The target is a TIGR03899 family protein from Psychrosphaera haliotis.

Target sequence: MQRTVTRLACTKLWSKILSVELVQQGSFSYRSLKTLSELGTKEAKIFYKAVRLMCRFNEEHSGRLLTGLYKKPTLINIFSSSGKVSLNLNQFGLSYTHLISLAELGLIHQQEIESAPYNSKDTLKLSQNKQSFDVVVKQKDVVFTYYKLTPSGYELSRLVNPPNDSDFINYLLRDFGDLLSGNYDVTTKA

Starting binder sequence: MKELLKRMAKALADLAVISGQEEELIEQLKEIVKENEDDEEAKEIAKLFLEFVKEGIEEFKKEQQ

The predicted pose of the binder on its target:
Amino acid sequence: MQRTVTRLACTKLWSKILSVELVQQGSFSYRSLKTLSELGTKEAKIFYKAVRLMCRFNEEHSGRLLTGLYKKPTLINIFSSSGKVSLNLNQFGLSYTHLISLAELGLIHQQEIESAPYNSKDTLKLSQNKQSFDVVVKQKDVVFTYYKLTPSGYELSRLVNPPNDSDFINYLLRDFGDLLSGNYDVTTKA
Amino acid sequence: MKELLKRMAKALADLAVISGQEEELIEQLKEIVKENEDDEEAKEIAKLFLEFVKEGIEEFKKEQQ
């Protein structure tokens, strides 16, 4: 029998859910419990896939569902195409219709967000579950696009413990190759 | 109240089966029932929730047929 810190955190969450039903002090928000009660089987599968694909930047604790990146236009290059790369999340089972459903349930924010710009030789650490890797930005004014978990989405995401998805990580490194280079040190545990 | 609890139990069961954690969830809920032995109202609610989770697990697995 194997135990993890993630399992201990999940145990406390389950106990807190039951405490709310007993009119005892619980840390689970009412909105999160309402959302959980409205989460059908189809939406649970979609939510699991979304959480599985999320990455955290540097030391942040809430995941980002990356959708792409691009080089911001400047005055000099305003008329040229930038090297935007759009991720094809659909090949990992997450369609645009699924994203709409997650947003309507209040699990992710409705609007796609842009990061602050990164510049050439900037580094950042991308983490997914128990795996992390360093990327180096190759060009000036590179911006990531993503969806972010709502507070309820974050609380409910702690109820799942998805495995690392090495196929998705390899896809990320390939699709970011024109704007990023990837170095990583896999510290994965089963 | 029972309907809300049942819906939450179903969602939790779905997430647990999807994550491969349904057996661990069952054992954790059994421990919660034991931990509430001295509070009859809490114990009854925990038992009901455990039963709803078991039903939700069976329902999920049947839908995979």
């Amino acid at each position: 029998m194997q135990r993890t810190v993630t399992r201990l955190a999940c145990t406390k969450l389950w106990s807190k859910i039951l405490s709310v039903e007993l009119v005892q002090q619980g840390s689970f928000s009412y909105r999160s419990l309402k959302t959980l009660s409205e989460l059908g089987t189809k939406e649970a599968k979609i939510f699991y896939k979304a959480v599985r694909l999320m990455c955290r930047f540097n030391e942040e604790h809430s995941g980002r569902l990356l959708t792409g990146l691009y080089k911001k236009p400047t005055l000099i290059n305003i008329f040229s195409s930038s090297g935007k790369v759009s991720l094809n999340l659909n090949q990992f089972g997450l369609s645009y219709t699924h994203l709409i459903s997650l947003a309507e349930l209040g699990l992710i924010h409705q609007q796609e967000i842009e990061s602050a710009p990164y510049n050439s030789k900037d580094t950042l650490k991308l983490s997914q579950n128990k795996q992390s890797f360093d990327v180096v930005v190759k060009q000036k004014d590179v911006v990531f696009t993503y969806y972010k978990l709502t507070p309820s989405g974050y609380e409910l995401s702690r109820l799942v413990n998805p495995p690392n998805d090495s196929d998705f990580i390899n896809y990320l490194l390939r699709d970011f190759g024109d704007l990023l280079s990837g170095n990583y040190d896999v510290t994965t545990k089963a | 109240m029972k309907e809300l609890l049942k819906r939450m139990a179903k969602a939790l069961a779905d997430l647990a089966v999807i994550s491969g954690q349904e057996e661990e969830l069952i054992e954790q809920l059994k421990e919660i029932v034991k931990e509430n032995e001295d509070d009859e109202e809490a114990k009854e609610i925990a038992k009901l929730f455990l039963e709803f989770v078991k039903e939700g697990i069976e329902e999920f697995k049947k839908e995979q047929q």

All structures and binding outcomes here are computer predictions, not measurements.

## Design 1

Problem: Where does the I18P binder stand in predicted binding relative to the incumbent, here the starting design?

Solution: Far behind. Binder Ile18, on helix 1, rests against target Ala44, Lys45 and Tyr48, whereas the variant has no reliable placement. Proline probably both distorts the helix and covers this patch poorly.

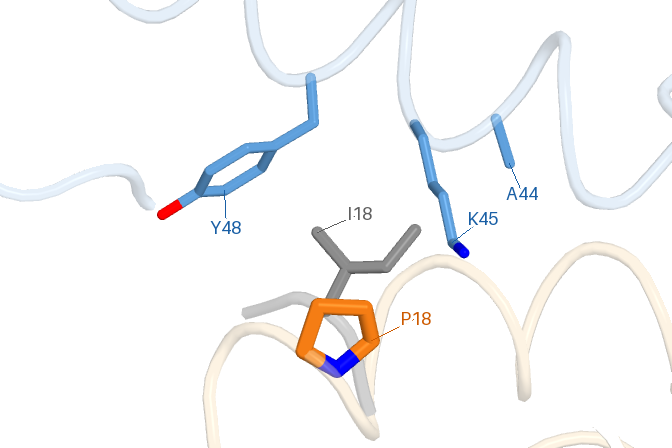
I18P is overlaid on the earlier pose beside target Ala44, Lys45 and Tyr48, with the old side chain gray, the new one orange and target residues blue. Here and below, any dashes link polar atoms that lie close in one sampled model; the discussion ignores those that don't recur across predictions.

## Design 2

Problem: True or false: with L12I, S19A and I45T, predicted binding falls short of the incumbent's.

Solution: True. The binder shifts, and its residue 12 trades target Trp14 and Leu159 for Leu36. Binder Ala19 lies against target Tyr48, which serine only grazes, while binder position 45 on helix 3 has no lasting contact either way. Leucine's shape may fit better, but no substitution is isolated.

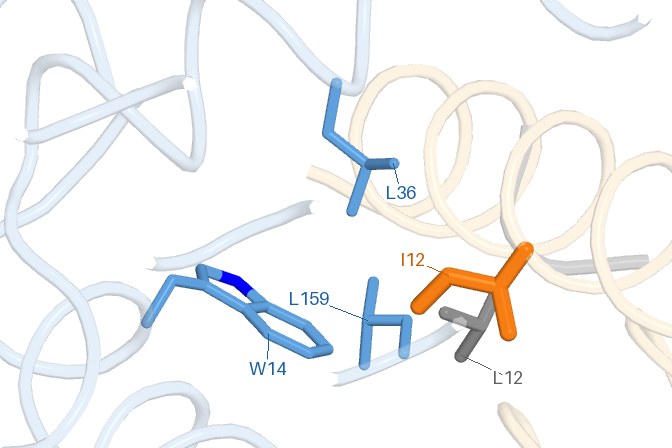
L12I is shown with target Trp14, Leu36 and Leu159.

## Design 3

Problem: Is the binder predicted to be worse than the incumbent after L12E and I32A?

Solution: Yes, much worse, with no dependable pose. Glutamate at binder position 12 probably brings an unwelcome charge to target Trp14 and Leu159. Binder Ile32, on helix 2, only brushes target Trp14, though shrinking it could loosen the fold.

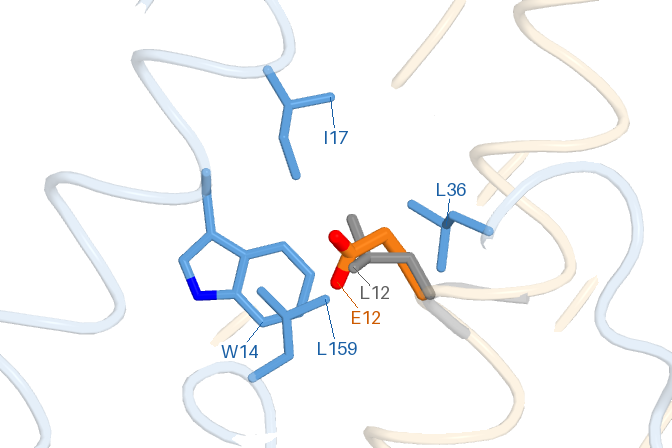
L12E is overlaid on the earlier pose with target Trp14, Ile17, Leu36 and Leu159.

## Design 4

Problem: Does M8I bring about stronger predicted binding than the incumbent's?

Solution: Yes, much stronger. Binder Ile8 keeps methionine's contacts with target Leu33 and Ser37 and adds Trp14 and Leu36. The pose adjusts, settling binder Ser19 against target Val160. A compact, branched side chain seems to fill this hydrophobic patch better. This design becomes the incumbent.

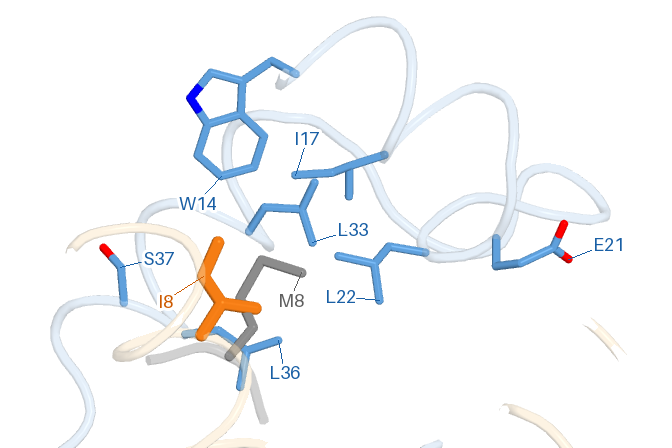
M8I is shown with target Trp14, Leu33, Leu36 and Ser37.

## Design 5

Problem: If Q28N and I45L were made, would predicted binding suffer?

Solution: No, it would improve. Binder Asn28, on helix 2, meets target Val20, where glutamine has no stable contact. Binder residue 45 gives up target Leu13 and Lys16 and just skims Cys10. As the binder moves, its Phe49 gains target Trp14 and its Ala11 loses target Leu39. Neither substitution can be credited alone, and both carry forward.

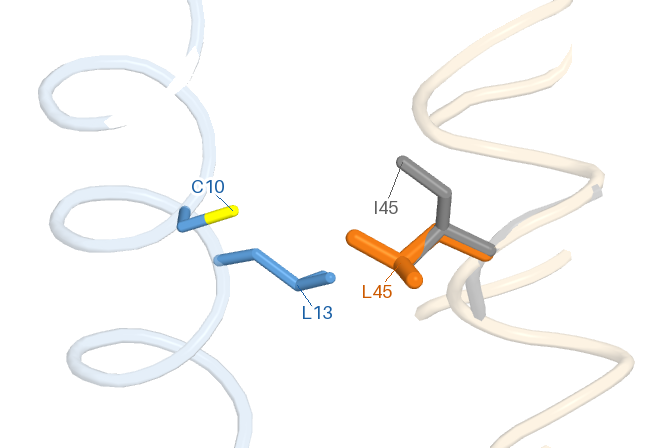
I45L is shown with target Cys10 and Leu13, the old binder overlaid on the new pose.

## Design 6

Problem: State how A42M and F49Y alter the predicted interaction with the target.

Solution: It is diminished. The pose moves, and binder Met42 on helix 3 reaches target Leu13, but binder Tyr49 keeps only Ile17 of phenylalanine's target partners, Trp14 and Ile17. Losing that aromatic contact may outweigh the gain.

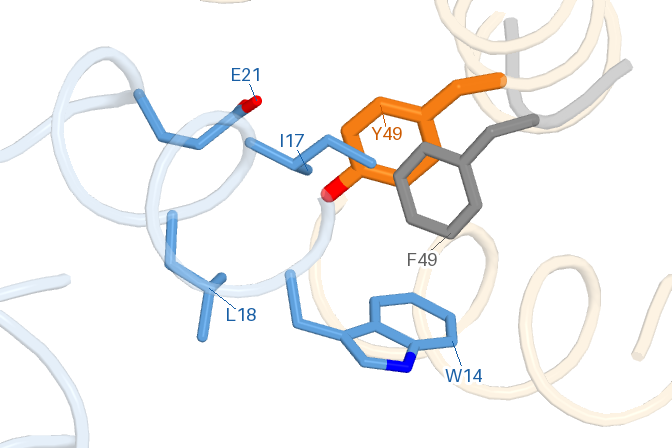
F49Y is shown with target Trp14, Ile17, Leu18 and Glu21.

## Design 7

Problem: Where does A42M alone stand in predicted binding relative to the incumbent?

Solution: About level, so the incumbent stays. Binder Met42 touches target Ala9, Lys12 and Leu13, where alanine has no lasting contact, yet brings no clear benefit. This points to F49Y as the liability in Design 6.

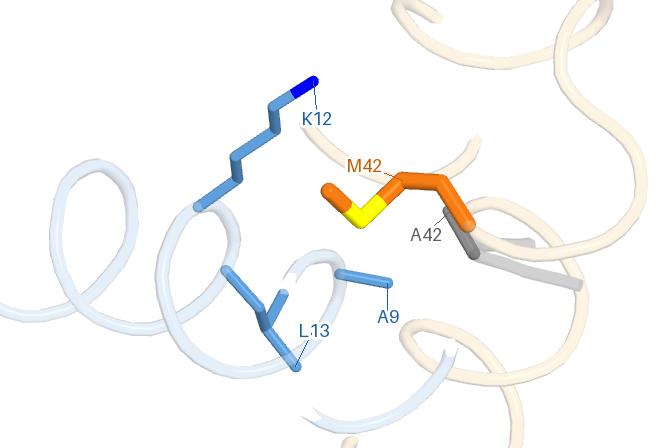
A42M is shown with target Ala9, Lys12 and Leu13.

## Design 8

Problem: True or false: with I18E and L29T, the binder is predicted to bind less well than the incumbent.

Solution: True, far less well, and no convincing pose emerges. Binder Ile18 normally covers target Ala44, Lys45 and Tyr48, and binder Leu29 on helix 2 meets target Ile17. Both sites probably need nonpolar bulk, despite the nearby lysine's charge.

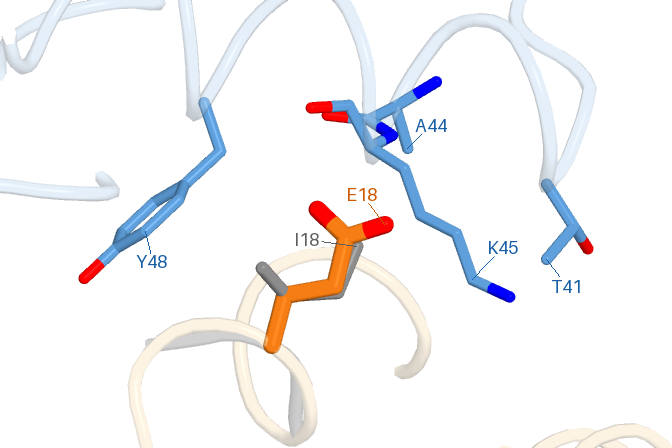
I18E is overlaid on the earlier pose with target Thr41, Ala44, Lys45 and Tyr48.

## Design 9

Problem: Is the binder predicted to be worse than the incumbent after I8T, I32M and F60D?

Solution: Yes, much worse. Binder Thr8 retains target Trp14, Leu36 and Ser37 but is more polar. Binder Met32 keeps target Ile17 and drops Lys16, while binder Asp60 on helix 3 abandons target Thr41 and Lys45. In the shifted pose, binder Ala11 regains target Leu39, but binder Arg7 packs less against target Ser37. Lost hydrophobic surface is a plausible cause.

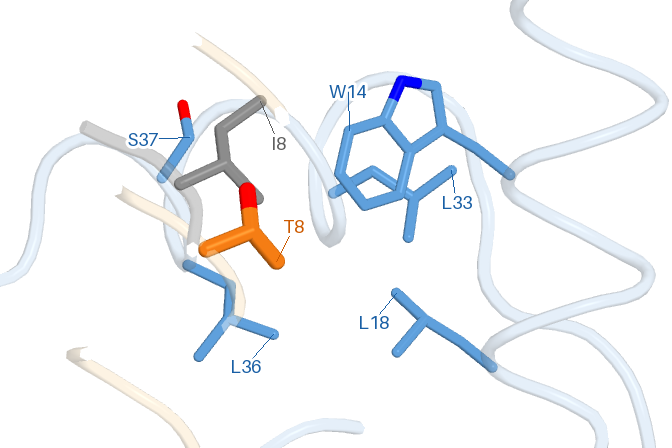
I8T is shown with target Trp14, Leu33, Leu36 and Ser37.

## Design 10

Problem: Do A11L and N28Q bring about stronger predicted binding than the incumbent's?

Solution: No, it weakens sharply, leaving the pose uncertain. Binder Ala11 sits against target Leu36, probably with little room for leucine. Reversing the substitution at binder position 28, beside target Val20, may add to the loss.

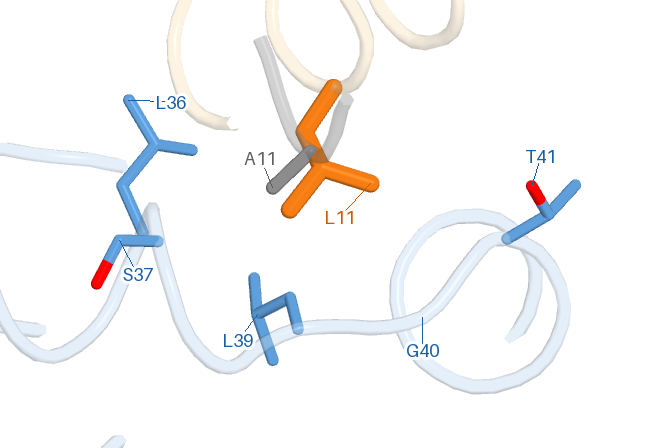
A11L is shown with target Leu36, Ser37, Leu39, Gly40 and Thr41.

## Design 11

Problem: If A11V, I18Y and I32V were made, would predicted binding suffer?

Solution: Yes, severely, and the binder cannot be placed with confidence. Its Val11 may crowd target Leu36, and its Tyr18 may be too bulky for target Ala44, Lys45 and Tyr48. Its residue 32, normally against target Lys16 and Ile17, also shrinks. Their effects cannot be separated.

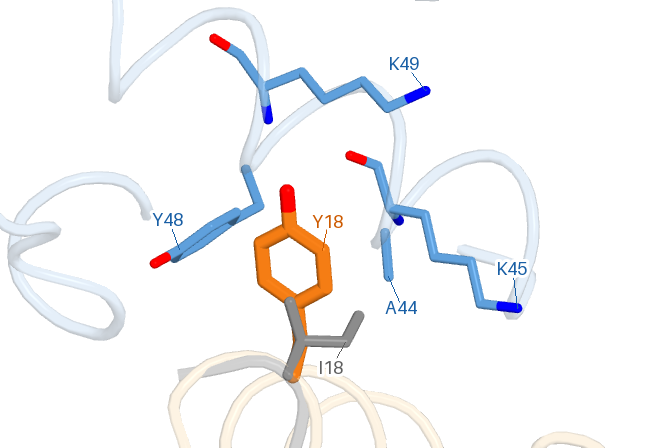
I18Y is overlaid on the earlier pose with target Ala44, Lys45, Tyr48 and Lys49.

## Design 12

Problem: State how R7Y and L45Q alter the predicted interaction with the target.

Solution: It is greatly diminished. Binder Tyr7, on helix 1, still touches target Ser37 but lacks arginine's hydrogen bond to its backbone, a likely cost. Binder Gln45 brings a polar group against target Leu13, whereas leucine only skims Cys10.

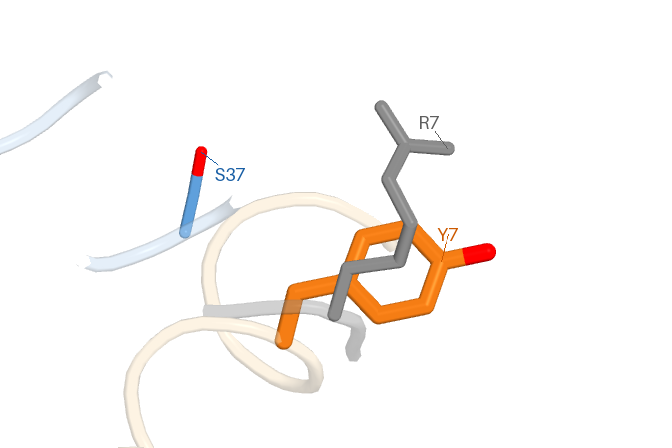
R7Y is shown with target Ser37.

## Design 13

Problem: Where does F49Y alone stand in predicted binding relative to the incumbent?

Solution: Behind. The pose shifts, and binder residue 49 leaves target Trp14 and Ile17, merely grazing Val20. The added hydroxyl apparently suits this nonpolar site poorly, consistent with Design 6.

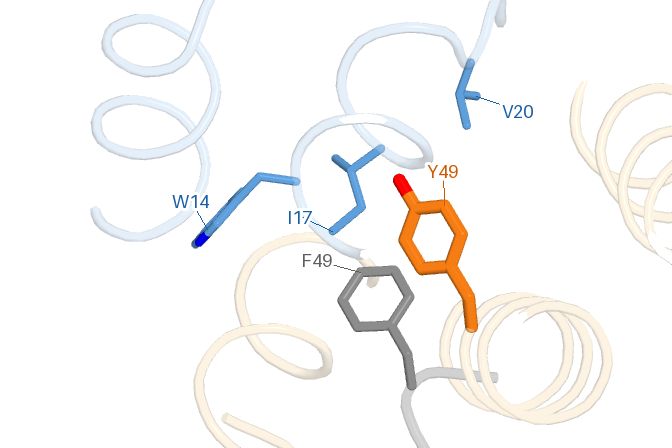
F49Y is shown with target Trp14, Ile17 and Val20.

## Design 14

Problem: True or false: with K10E, predicted binding no longer matches the incumbent's.

Solution: True, it is far weaker. Binder Lys10, on helix 1, only brushes target Thr41, and glutamate makes no stable contact. So small a contact change does not explain the drop, though repulsion from target Glu38 might contribute.

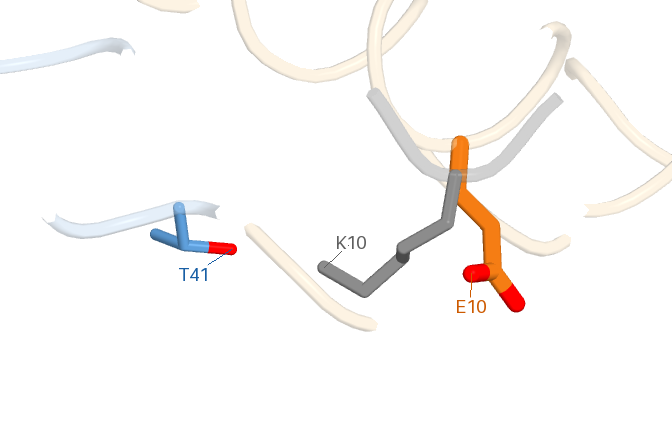
K10E is shown with target Thr41.

## Design 15

Problem: Is the binder predicted to be worse than the incumbent after A46V?

Solution: Yes, it is worse. Binder residue 46, on helix 3, loses its faint contact with target Leu13, and binder Phe49 slips off target Trp14. The larger, branched valine may nudge this helix out of position.

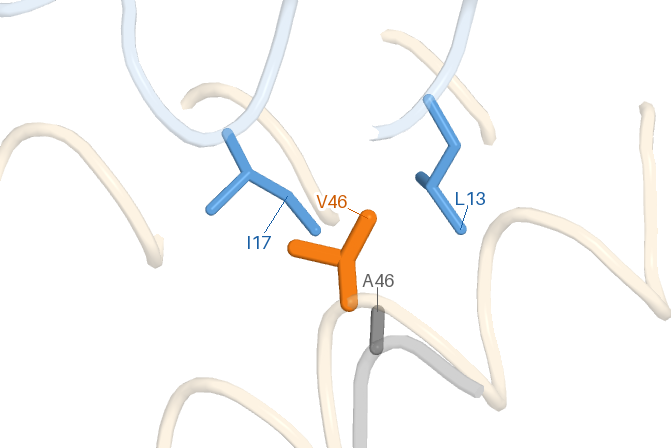
A46V is shown with target Leu13 and Ile17.

## Design 16

Problem: Do R7H and L45I bring about stronger predicted binding than the incumbent's?

Solution: No, it weakens greatly. The pose moves, and binder Ile45 rests on target Cys10 and Leu13. Binder His7 touches target Ser37 without the backbone hydrogen bond. As in Design 12, losing that bond is a suspect, but both designs also change position 45.

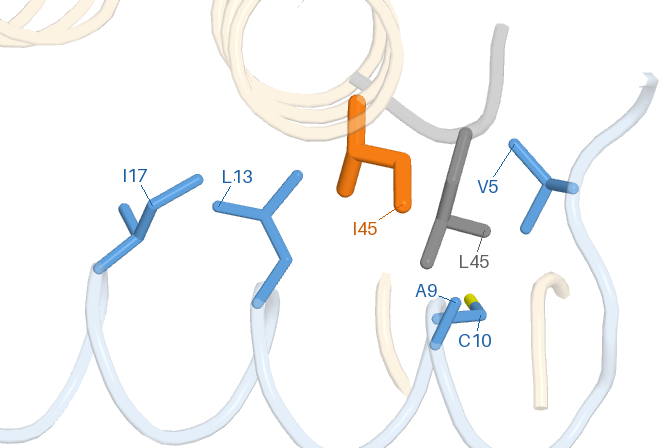
L45I is shown with target Val5, Ala9, Cys10, Leu13 and Ile17.

## Design 17

Problem: If I32V and F49Y were made, would predicted binding suffer?

Solution: Yes, it would. Binder residue 32 exchanges target Lys16 and Ile17 for Val20, and binder Tyr49 keeps target Ile17 but again misses Trp14. F49Y is unfavorable alone, so valine's share is unclear.

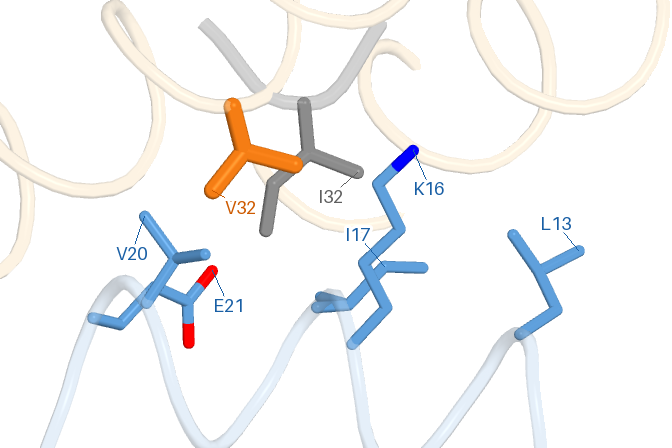
I32V is shown with target Lys16, Ile17 and Val20.

## Design 18

Problem: State how S19Q, A42M and Q64E alter the predicted interaction with the target.

Solution: It is enhanced. Binder Gln19, on helix 1, keeps target Tyr48 and Val160 and adds hydrogen bonds to the backbone of Leu159 and Asn161. Binder Glu64, on helix 3, forms a new salt bridge with target Lys45, and binder Met42 meets target Lys12 and Leu13. The shifted pose costs binder Leu15 its contact with target Leu39, and binder Gln21 its hydrogen bond to target Leu159. Since A42M alone changes little, the new polar links probably supply the gain. All three substitutions are kept.

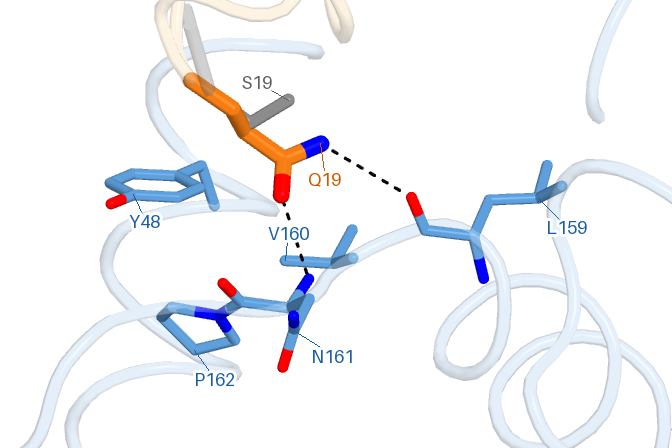
S19Q is shown with target Tyr48, Leu159, Val160 and Asn161.

## What the predictions favor

Design 18 is the best overall, carrying M8I, S19Q, Q28N, A42M, I45L and Q64E. Its predicted binding is far stronger than the starting design's, and its interface is modelled with confidence.

Final binder sequence: MKELLKRIAKALADLAVIQGQEEELIENLKEIVKENEDDEEMKELAKLFLEFVKEGIEEFKKEEQ

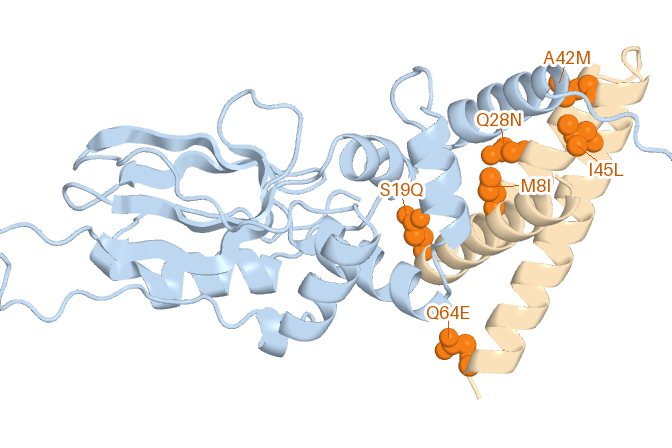
The final complex shows the target in pale blue and the binder in pale orange, with side chains that differ from the start as orange spheres.

The predictions favor a hydrophobic face on binder helix 1: Ile8 against target Trp14, Leu33 and Leu36, a small Ala11 against Leu36, Leu12 and Leu15 against Leu159, and Ile18 against Ala44, Lys45 and Tyr48. On the other helices, binder Leu29, Ile32 and Phe49 cover target Ile17, with Phe49 also reaching Trp14, while binder Phe60 covers target Thr41 and Lys45.

Polar groups appear useful where they have partners: binder Arg7 with the target's Ser37 backbone, binder Lys10 and Asp14 with target Thr41, binder Gln19 with the target's Leu159 and Asn161 backbone, and binder Glu64 with target Lys45.

Single substitutions in the binder argue against proline at 18, glutamate at 10, valine at 46 and tyrosine at 49. Combined substitutions suggest, less firmly, avoiding bulk at 11, polar or charged groups on the hydrophobic face, and the loss of Arg7.